Biochemist: The target is a GIY-YIG domain-containing protein from Bacillales.

Target sequence: MGLKDILGKLAKRAIEEAPNLMAKAAAEASKRQVEFEKRSPSNSSSFRQKQGEKTYGGFTLDQWDKRWMRLGKLEDLTVENLKPYNKSIGLYKATENGTVKYIGRAIEYNNGGFRKRLRDYVRPSDSGRTHQSGQSMKANAVNLVISILIVGNSAAQVETVKELEKAMIQRYGSVSEIWNVQRN

Starting minibinder: GLSEDEEFALFLAAFQPPAERERILAMSDAEAGAEVLRLLEDYKANPADYDGNYLPEFFAEFRRRFRALQRQ

Predicted starting complex, target first:
Amino acid sequence: MGLKDILGKLAKRAIEEAPNLMAKAAAEASKRQVEFEKRSPSNSSSFRQKQGEKTYGGFTLDQWDKRWMRLGKLEDLTVENLKPYNKSIGLYKATENGTVKYIGRAIEYNNGGFRKRLRDYVRPSDSGRTHQSGQSMKANAVNLVISILIVGNSAAQVETVKELEKAMIQRYGSVSEIWNVQRN
Amino acid sequence: GLSEDEEFALFLAAFQPPAERERILAMSDAEAGAEVLRLLEDYKANPADYDGNYLPEFFAEFRRRFRALQRQ
């Protein structure tokens, strides 16, 4: 078996495992960064990350904003194609014609994660979504492209997800009209 | 085993959008191997098109965990 055959086989395995590997890698990287900061004087941590730059699970907002993964159109998301994200938590964003319209979170690491949260927008009637933003997501499912930001897979990252959600809503809301501002 | 560059090529492939990942999965193994090497060369030529701010730390964790998965 030549190098390209071996590399191709391994690449396909890496792609197939990527959601799980990314969730575990994100969780561990955050844990190690937080532990490193505990050992350092608080001034040292601020110095290394530039003064005044807030971090979320050890990484800046700019660093997180570069890790969005596009899933595809909201109307095309199914149980089958969302199953790999069943224990992953983090943020999702909905984009219409290249413009971000909504940012939300998935925090149920033991209850379906991204899969459950995103499926609730496309299930008939009984989703339990009564907020205007949820109704806007359902009404526009044909026009929305979903991306996710995988933060982790356990209780240890839930607070980071919540803080990151607030920061991302503010970031994207400062440059476009998003549904989060109109309604929650 | 694989060189660090080759492992980084796997990381780049796994971090691609779902449509690009599906395209690679549909290739033969040899074609997929050539494609991830092409991704590596594209990264070297155009690093600004790729996320560089957290890649060393994330790559290190990906590498460790992927190697552990291969041993199973």

Structural biologist: Every structure and binding outcome here is computed rather than measured.

Biochemist: Would E61I+R64E make the binder better?

Structural biologist: Probably not; predicted binding looks unchanged. In binder helix 4, Glu61 lies against target Ala25, near the like-charged Glu28. Isoleucine removes that repulsion and touches Ala25, Glu28 and Ala29. Binder Arg64 has no lasting contact, whereas Glu64 forms a salt bridge with target Arg32. The contacts don't explain why this brings no gain.

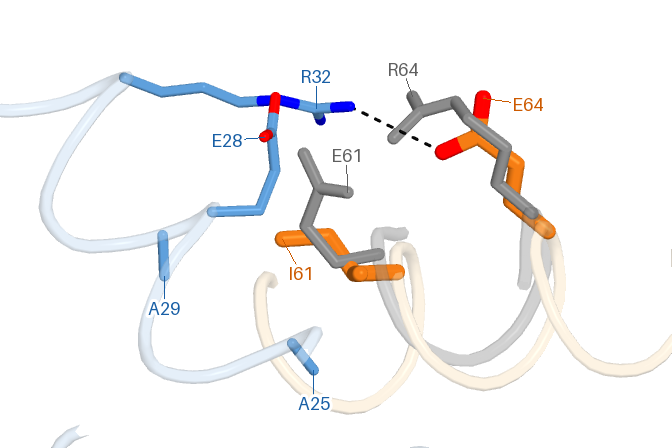
E61I+R64E beside target Ala25, Glu28, Ala29 and Arg32, with old side chains gray, new ones orange and target residues blue. Dashes in these pictures mark polar contacts in a single prediction; some don't hold up in repeat predictions, and the text doesn't count them.

Biochemist: What is the expected outcome of D29V+L37I?

Structural biologist: Likely far weaker binding than the starting design, with no reliable docking. In binder helix 3, Asp29 touches target Asp5 and Lys9 and pairs with Lys12, while Leu37 rests against Lys4 and Leu7. Valine cannot form that salt bridge, and isoleucine branches closer to the backbone than leucine. Either could be responsible.

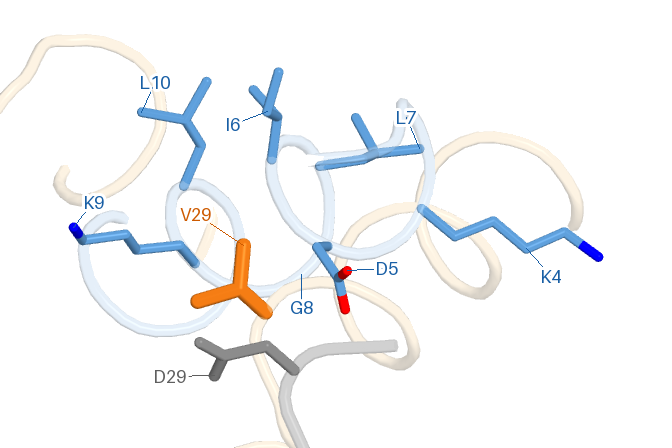
D29V, overlaid on the earlier pose, near target Asp5, Gly8 and Lys9.

Biochemist: Does L25K+D51F bind more tightly or more loosely?

Structural biologist: More loosely, the predictions say. Leu25, in binder helix 2, nestles against target Lys12, Ile15 and Glu16. Lysine keeps the last two but loses Lys12, perhaps through charge repulsion. In a binder loop, Phe51 reaches target Met69 where aspartate had no stable partner, yet the pair still falls short.

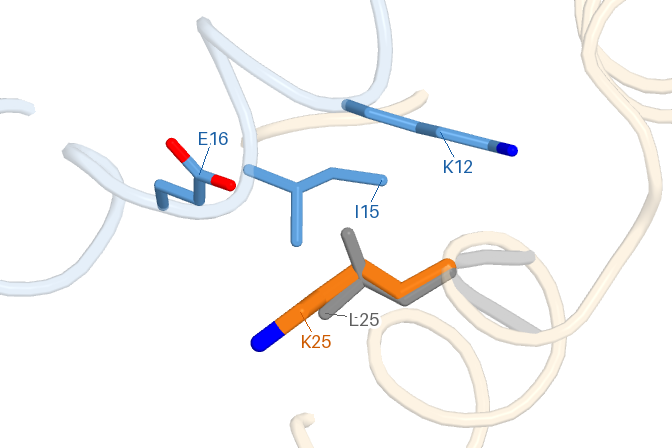
L25K near target Lys12, Ile15 and Glu16, with the old binder overlaid on the new pose.

Biochemist: Does A13V+L37W bind less well than the best design so far?

Structural biologist: Yes, less well in the model. In binder helix 1, valine turns Ala13's glancing contact with target Ile15 into a fuller one. Trp37 keeps target Leu7 but loses Lys4, and binder Leu2 also loses Leu7. The bulky ring may disturb this corner, though its effect isn't isolated.

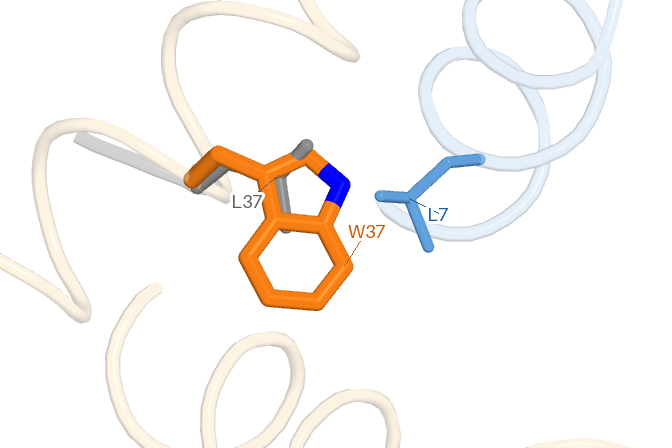
L37W beside target Leu7, with the old binder overlaid on the new pose.

Biochemist: Would G33E+E61W improve the binder?

Structural biologist: Probably not; it looks worse, and its placement is uncertain. Gly33, in binder helix 3, just brushes target Lys4, Leu7 and Gly8, so glutamate may lack room there. Binder position 61 accepted isoleucine earlier, but tryptophan is much larger and could crowd target Ala25.

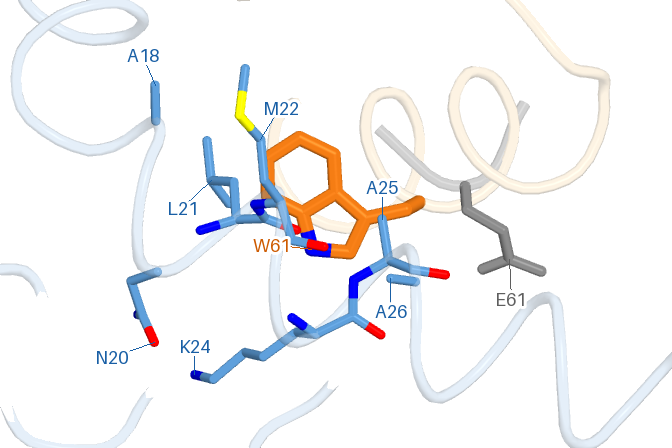
E61W, overlaid on the earlier pose, near target Leu21, Met22 and Ala25.

Biochemist: How is M27Y+Q70F expected to compare?

Structural biologist: Likely comparable, so the starting design stays. Met27, in a binder loop, hydrogen-bonds to target Lys12 through its backbone, which tyrosine does equally well. In binder helix 4, Phe70 keeps glutamine's contact with target Leu10 and adds Arg13, without an evident benefit.

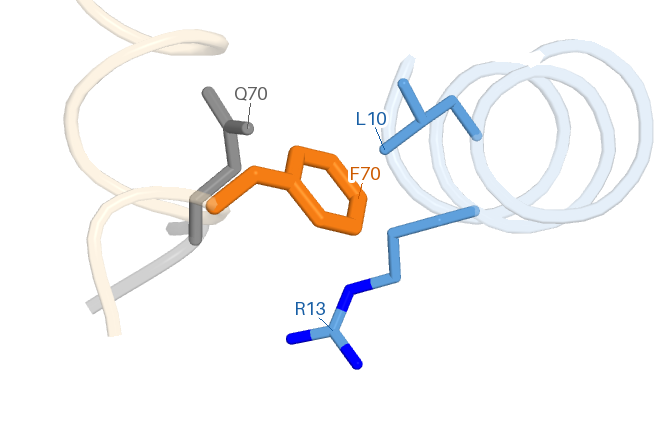
Q70F beside target Leu10 and Arg13.

Biochemist: Is binding tighter or looser with R21F+L25Y?

Structural biologist: Far looser by prediction, with no convincing bound arrangement. Arg21 and Leu25, in binder helix 2, both lean on target Ile15, and Leu25 also meets Lys12 and Glu16. Two rigid rings may fit poorly where narrower, more flexible chains sat.

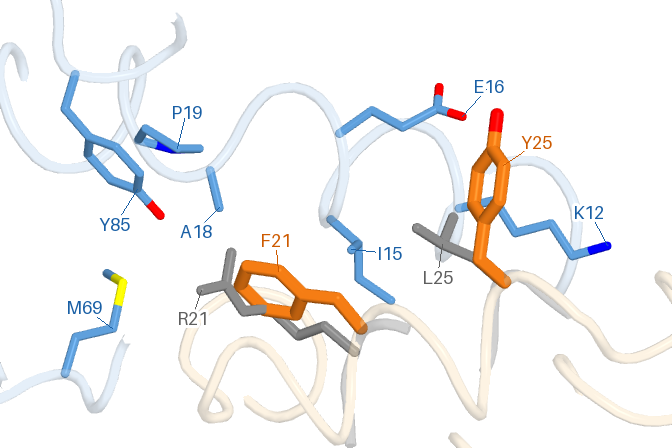
R21F+L25Y, overlaid on the earlier pose, around target Lys12, Ile15 and Glu16.

Biochemist: Does L10A+L37N weaken binding?

Structural biologist: Yes, greatly, in the prediction, and the binder finds no dependable position. Its Leu10, in helix 1, covers target Leu7, Leu10 and Ala11, and its Leu37 also touches Leu7. Shrinking one and making the other polar plausibly strips this hydrophobic patch of its partners.

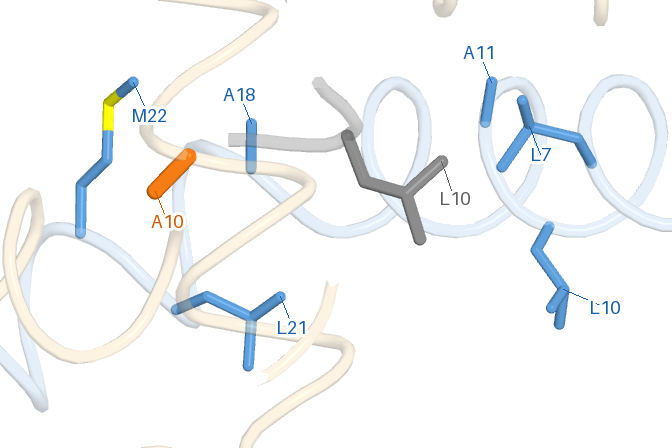
L10A, overlaid on the earlier pose, near target Leu7, Leu10 and Ala11.

Biochemist: Would A13D+F58M make a better binder?

Structural biologist: Probably not; it looks far worse, and the model cannot place it with confidence. Aspartate at binder position 13 would put a charge beside the hydrophobic target Ile15. In binder helix 4, methionine removes the Phe58 ring that lies against target Met22 and Arg67. Both could hurt.

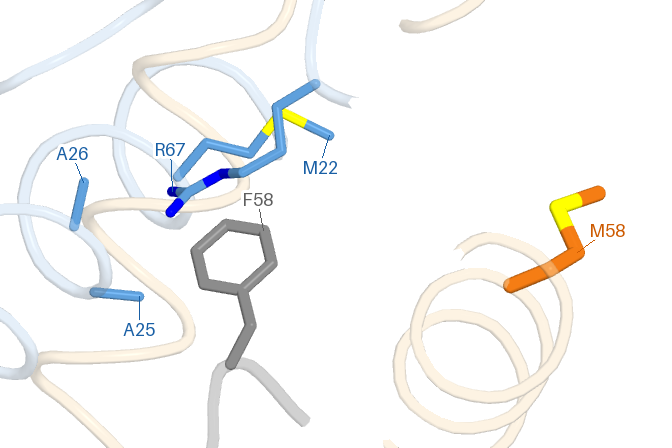
F58M, overlaid on the earlier pose, near target Met22, Ala26 and Arg67.

Biochemist: What is the forecast for L2Q+M27Y?

Structural biologist: Likely much impaired, with the docking unresolved. M27Y was tolerated alongside Q70F, keeping its backbone bond to target Lys12, so suspicion falls on L2Q. Leu2, in the binder's opening loop, touches target Leu7 and Leu10, and polar glutamine presumably suits those leucines poorly.

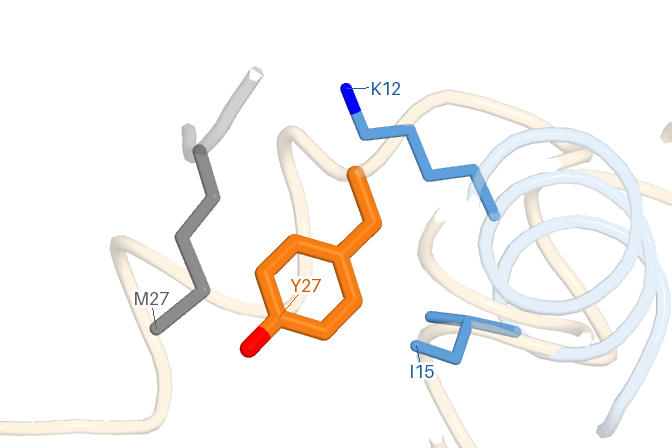
M27Y, overlaid on the earlier pose, near target Lys12 and Ile15.

Biochemist: Does V36I+E61D tighten or loosen binding?

Structural biologist: Neither; predicted binding is about the same, so we keep the starting design. In binder helix 3, Ile36 retains valine's contact with target Ala11 but loses Leu7. The shorter Asp61 only grazes target Ala25 and no longer sits close to Glu28. Elsewhere, binder Asp51 pairs with target Arg70, while binder Arg65 nears the like-charged Arg32. These shifts may cancel.

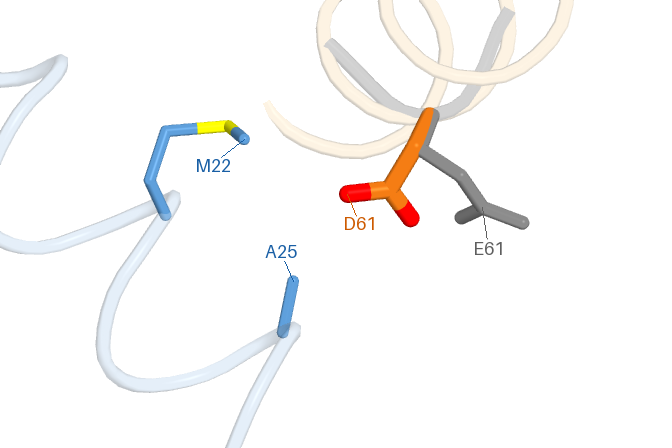
E61D near target Met22 and Ala25, with the old binder overlaid on the new pose.

Biochemist: Does L10M+F62P bind less well?

Structural biologist: No, about as well in the model, and it isn't carried forward. Binder Met10 preserves leucine's contacts with target Leu7, Leu10 and Ala11, as a flexible hydrophobic chain can. In binder helix 4, Pro62 trades phenylalanine's contacts with target Ala14 and Leu21 for Ala25. Proline usually strains a helix, but binder Phe66 picks up Leu21, which may compensate.

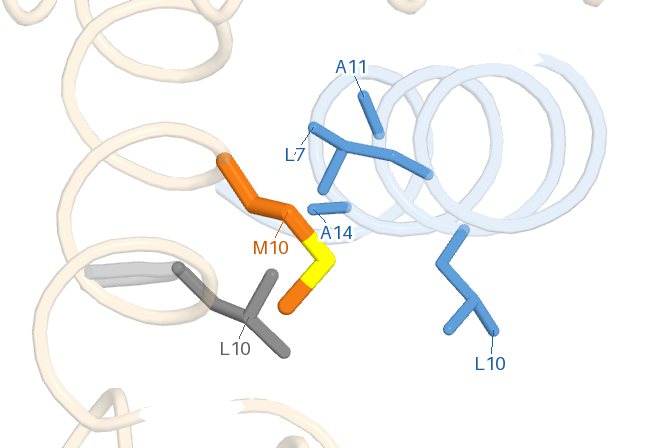
L10M beside target Leu7, Leu10, Ala11 and Ala14.

Biochemist: Would A34D+R65Q help?

Structural biologist: Probably, yes; predicted binding improves, making this the best design so far. In binder helix 3, Asp34 keeps alanine's contact with target Lys4 and adds a salt bridge to it. In helix 4, Gln65 gives up arginine's contact with target Leu21 and its salt bridge with Glu28, retaining Lys24. The new charge pair may help, as may removing a positive charge beside Lys24, but their shares can't be separated.

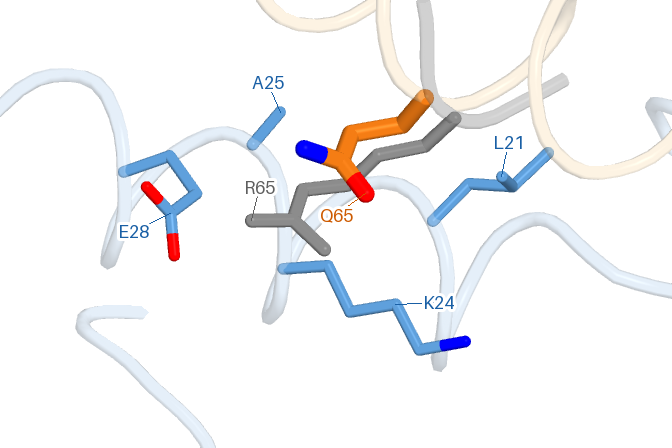
R65Q near target Leu21, Lys24, Ala25 and Glu28.

Biochemist: What is expected when D51E+L55S is added to that design?

Structural biologist: Likely weaker binding, so both mutations are dropped. They sit in the binder loop before helix 4. Asp51 skims target Lys66 and Trp68, while Glu51 finds no consistent partner. Leu55 rests against target Gln63, whereas the small, polar serine merely brushes Lys66. The loop probably loses useful packing.

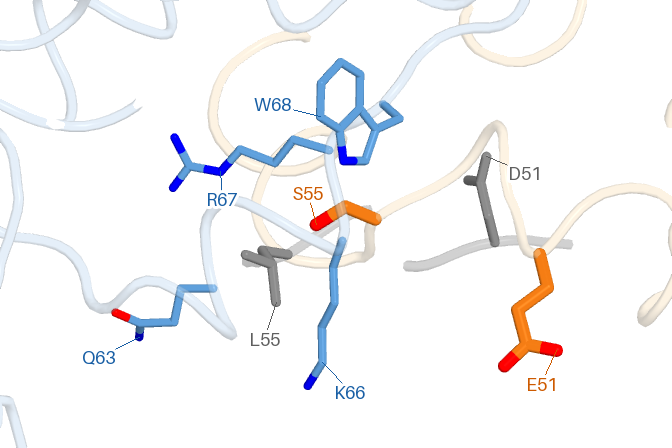
D51E+L55S near target Gln63, Lys66, Arg67 and Trp68.

Biochemist: Does F15L+Q70R bind more tightly or more loosely than the best design so far?

Structural biologist: More tightly, by prediction, so both mutations are kept. In binder helix 1, Leu15 holds phenylalanine's contact with target Met22 but lets go of Arg67. Binder Arg70 touches target Leu10, just as glutamine did. The contacts offer no clear reason for the gain.

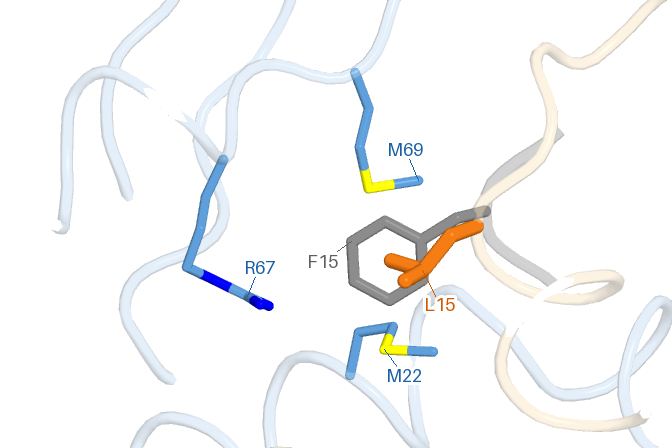
F15L near target Met22, Arg67 and Met69.

Biochemist: Does adding L10F+N53S make it bind less well?

Structural biologist: No, it is predicted to bind better, and both are retained. Binder Phe10 meets the same target Leu7, Leu10 and Ala11, and its ring may cover them more fully. In the binder loop, Asn53 has a backbone hydrogen bond to target Arg67, while Ser53 bonds backbone to backbone with Lys66. Binder Leu15 also gains target Met69, though binder Val36 loses Leu7. Neither mutation can be credited alone.

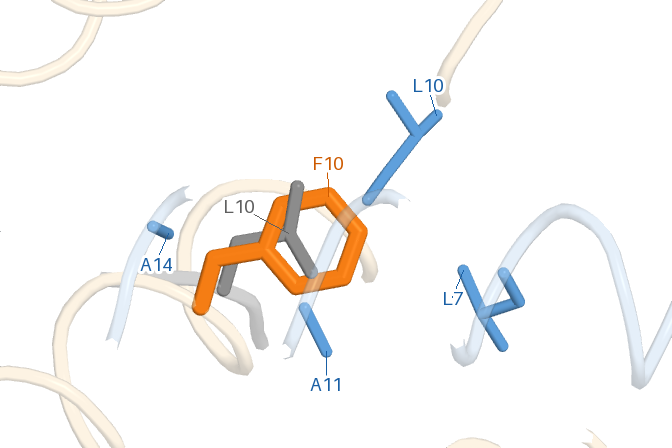
L10F beside target Leu7, Leu10, Ala11 and Ala14.

Biochemist: Which design is best overall?

Structural biologist: The one combining A34D+R65Q, F15L+Q70R and L10F+N53S. It is predicted to bind far better than the start, with a confidently modelled interface.

Final sequence: GLSEDEEFAFFLAALQPPAERERILAMSDAEAGDEVLRLLEDYKANPADYDGSYLPEFFAEFRRQFRALRRQ

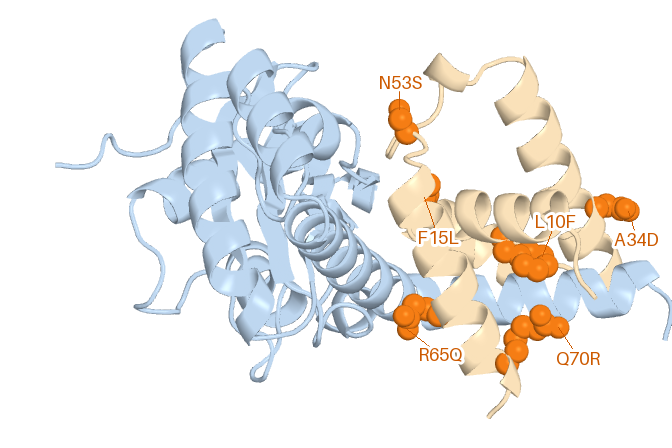
The whole final complex, with the target pale blue, the binder pale orange and side chains that differ from the start as orange spheres.

Biochemist: What does this target want from a binder?

Structural biologist: The predictions favor hydrophobic cover along its helical face, though paired mutations make each position's role an inference. Target Leu7, Leu10 and Ala11 suit leucines at binder positions 2 and 37 and a sizeable nonpolar residue at 10, phenylalanine in the best design. Around target Ile15, they favor keeping binder Ala13, Arg21 and Leu25. Binder Leu15 meets target Met22, while binder Phe58 ends up among Ala26, Ala29, Phe59, Trp64 and Arg67.

They also favor acidic residues at binder positions 29 and 34, facing target Lys12 and Lys4, and a loop whose backbone bonds to target Lys66, with binder Leu55 nearby. Binder positions 27, 61 and 70 accept some variety. The changes to avoid are those seen in pairs predicted to bind worse: polar replacements for the contacting leucines, alanine at binder position 10, losing Asp29 or Phe58, acids at 13 or 33, and bulky rings at 21, 25, 37 or 61.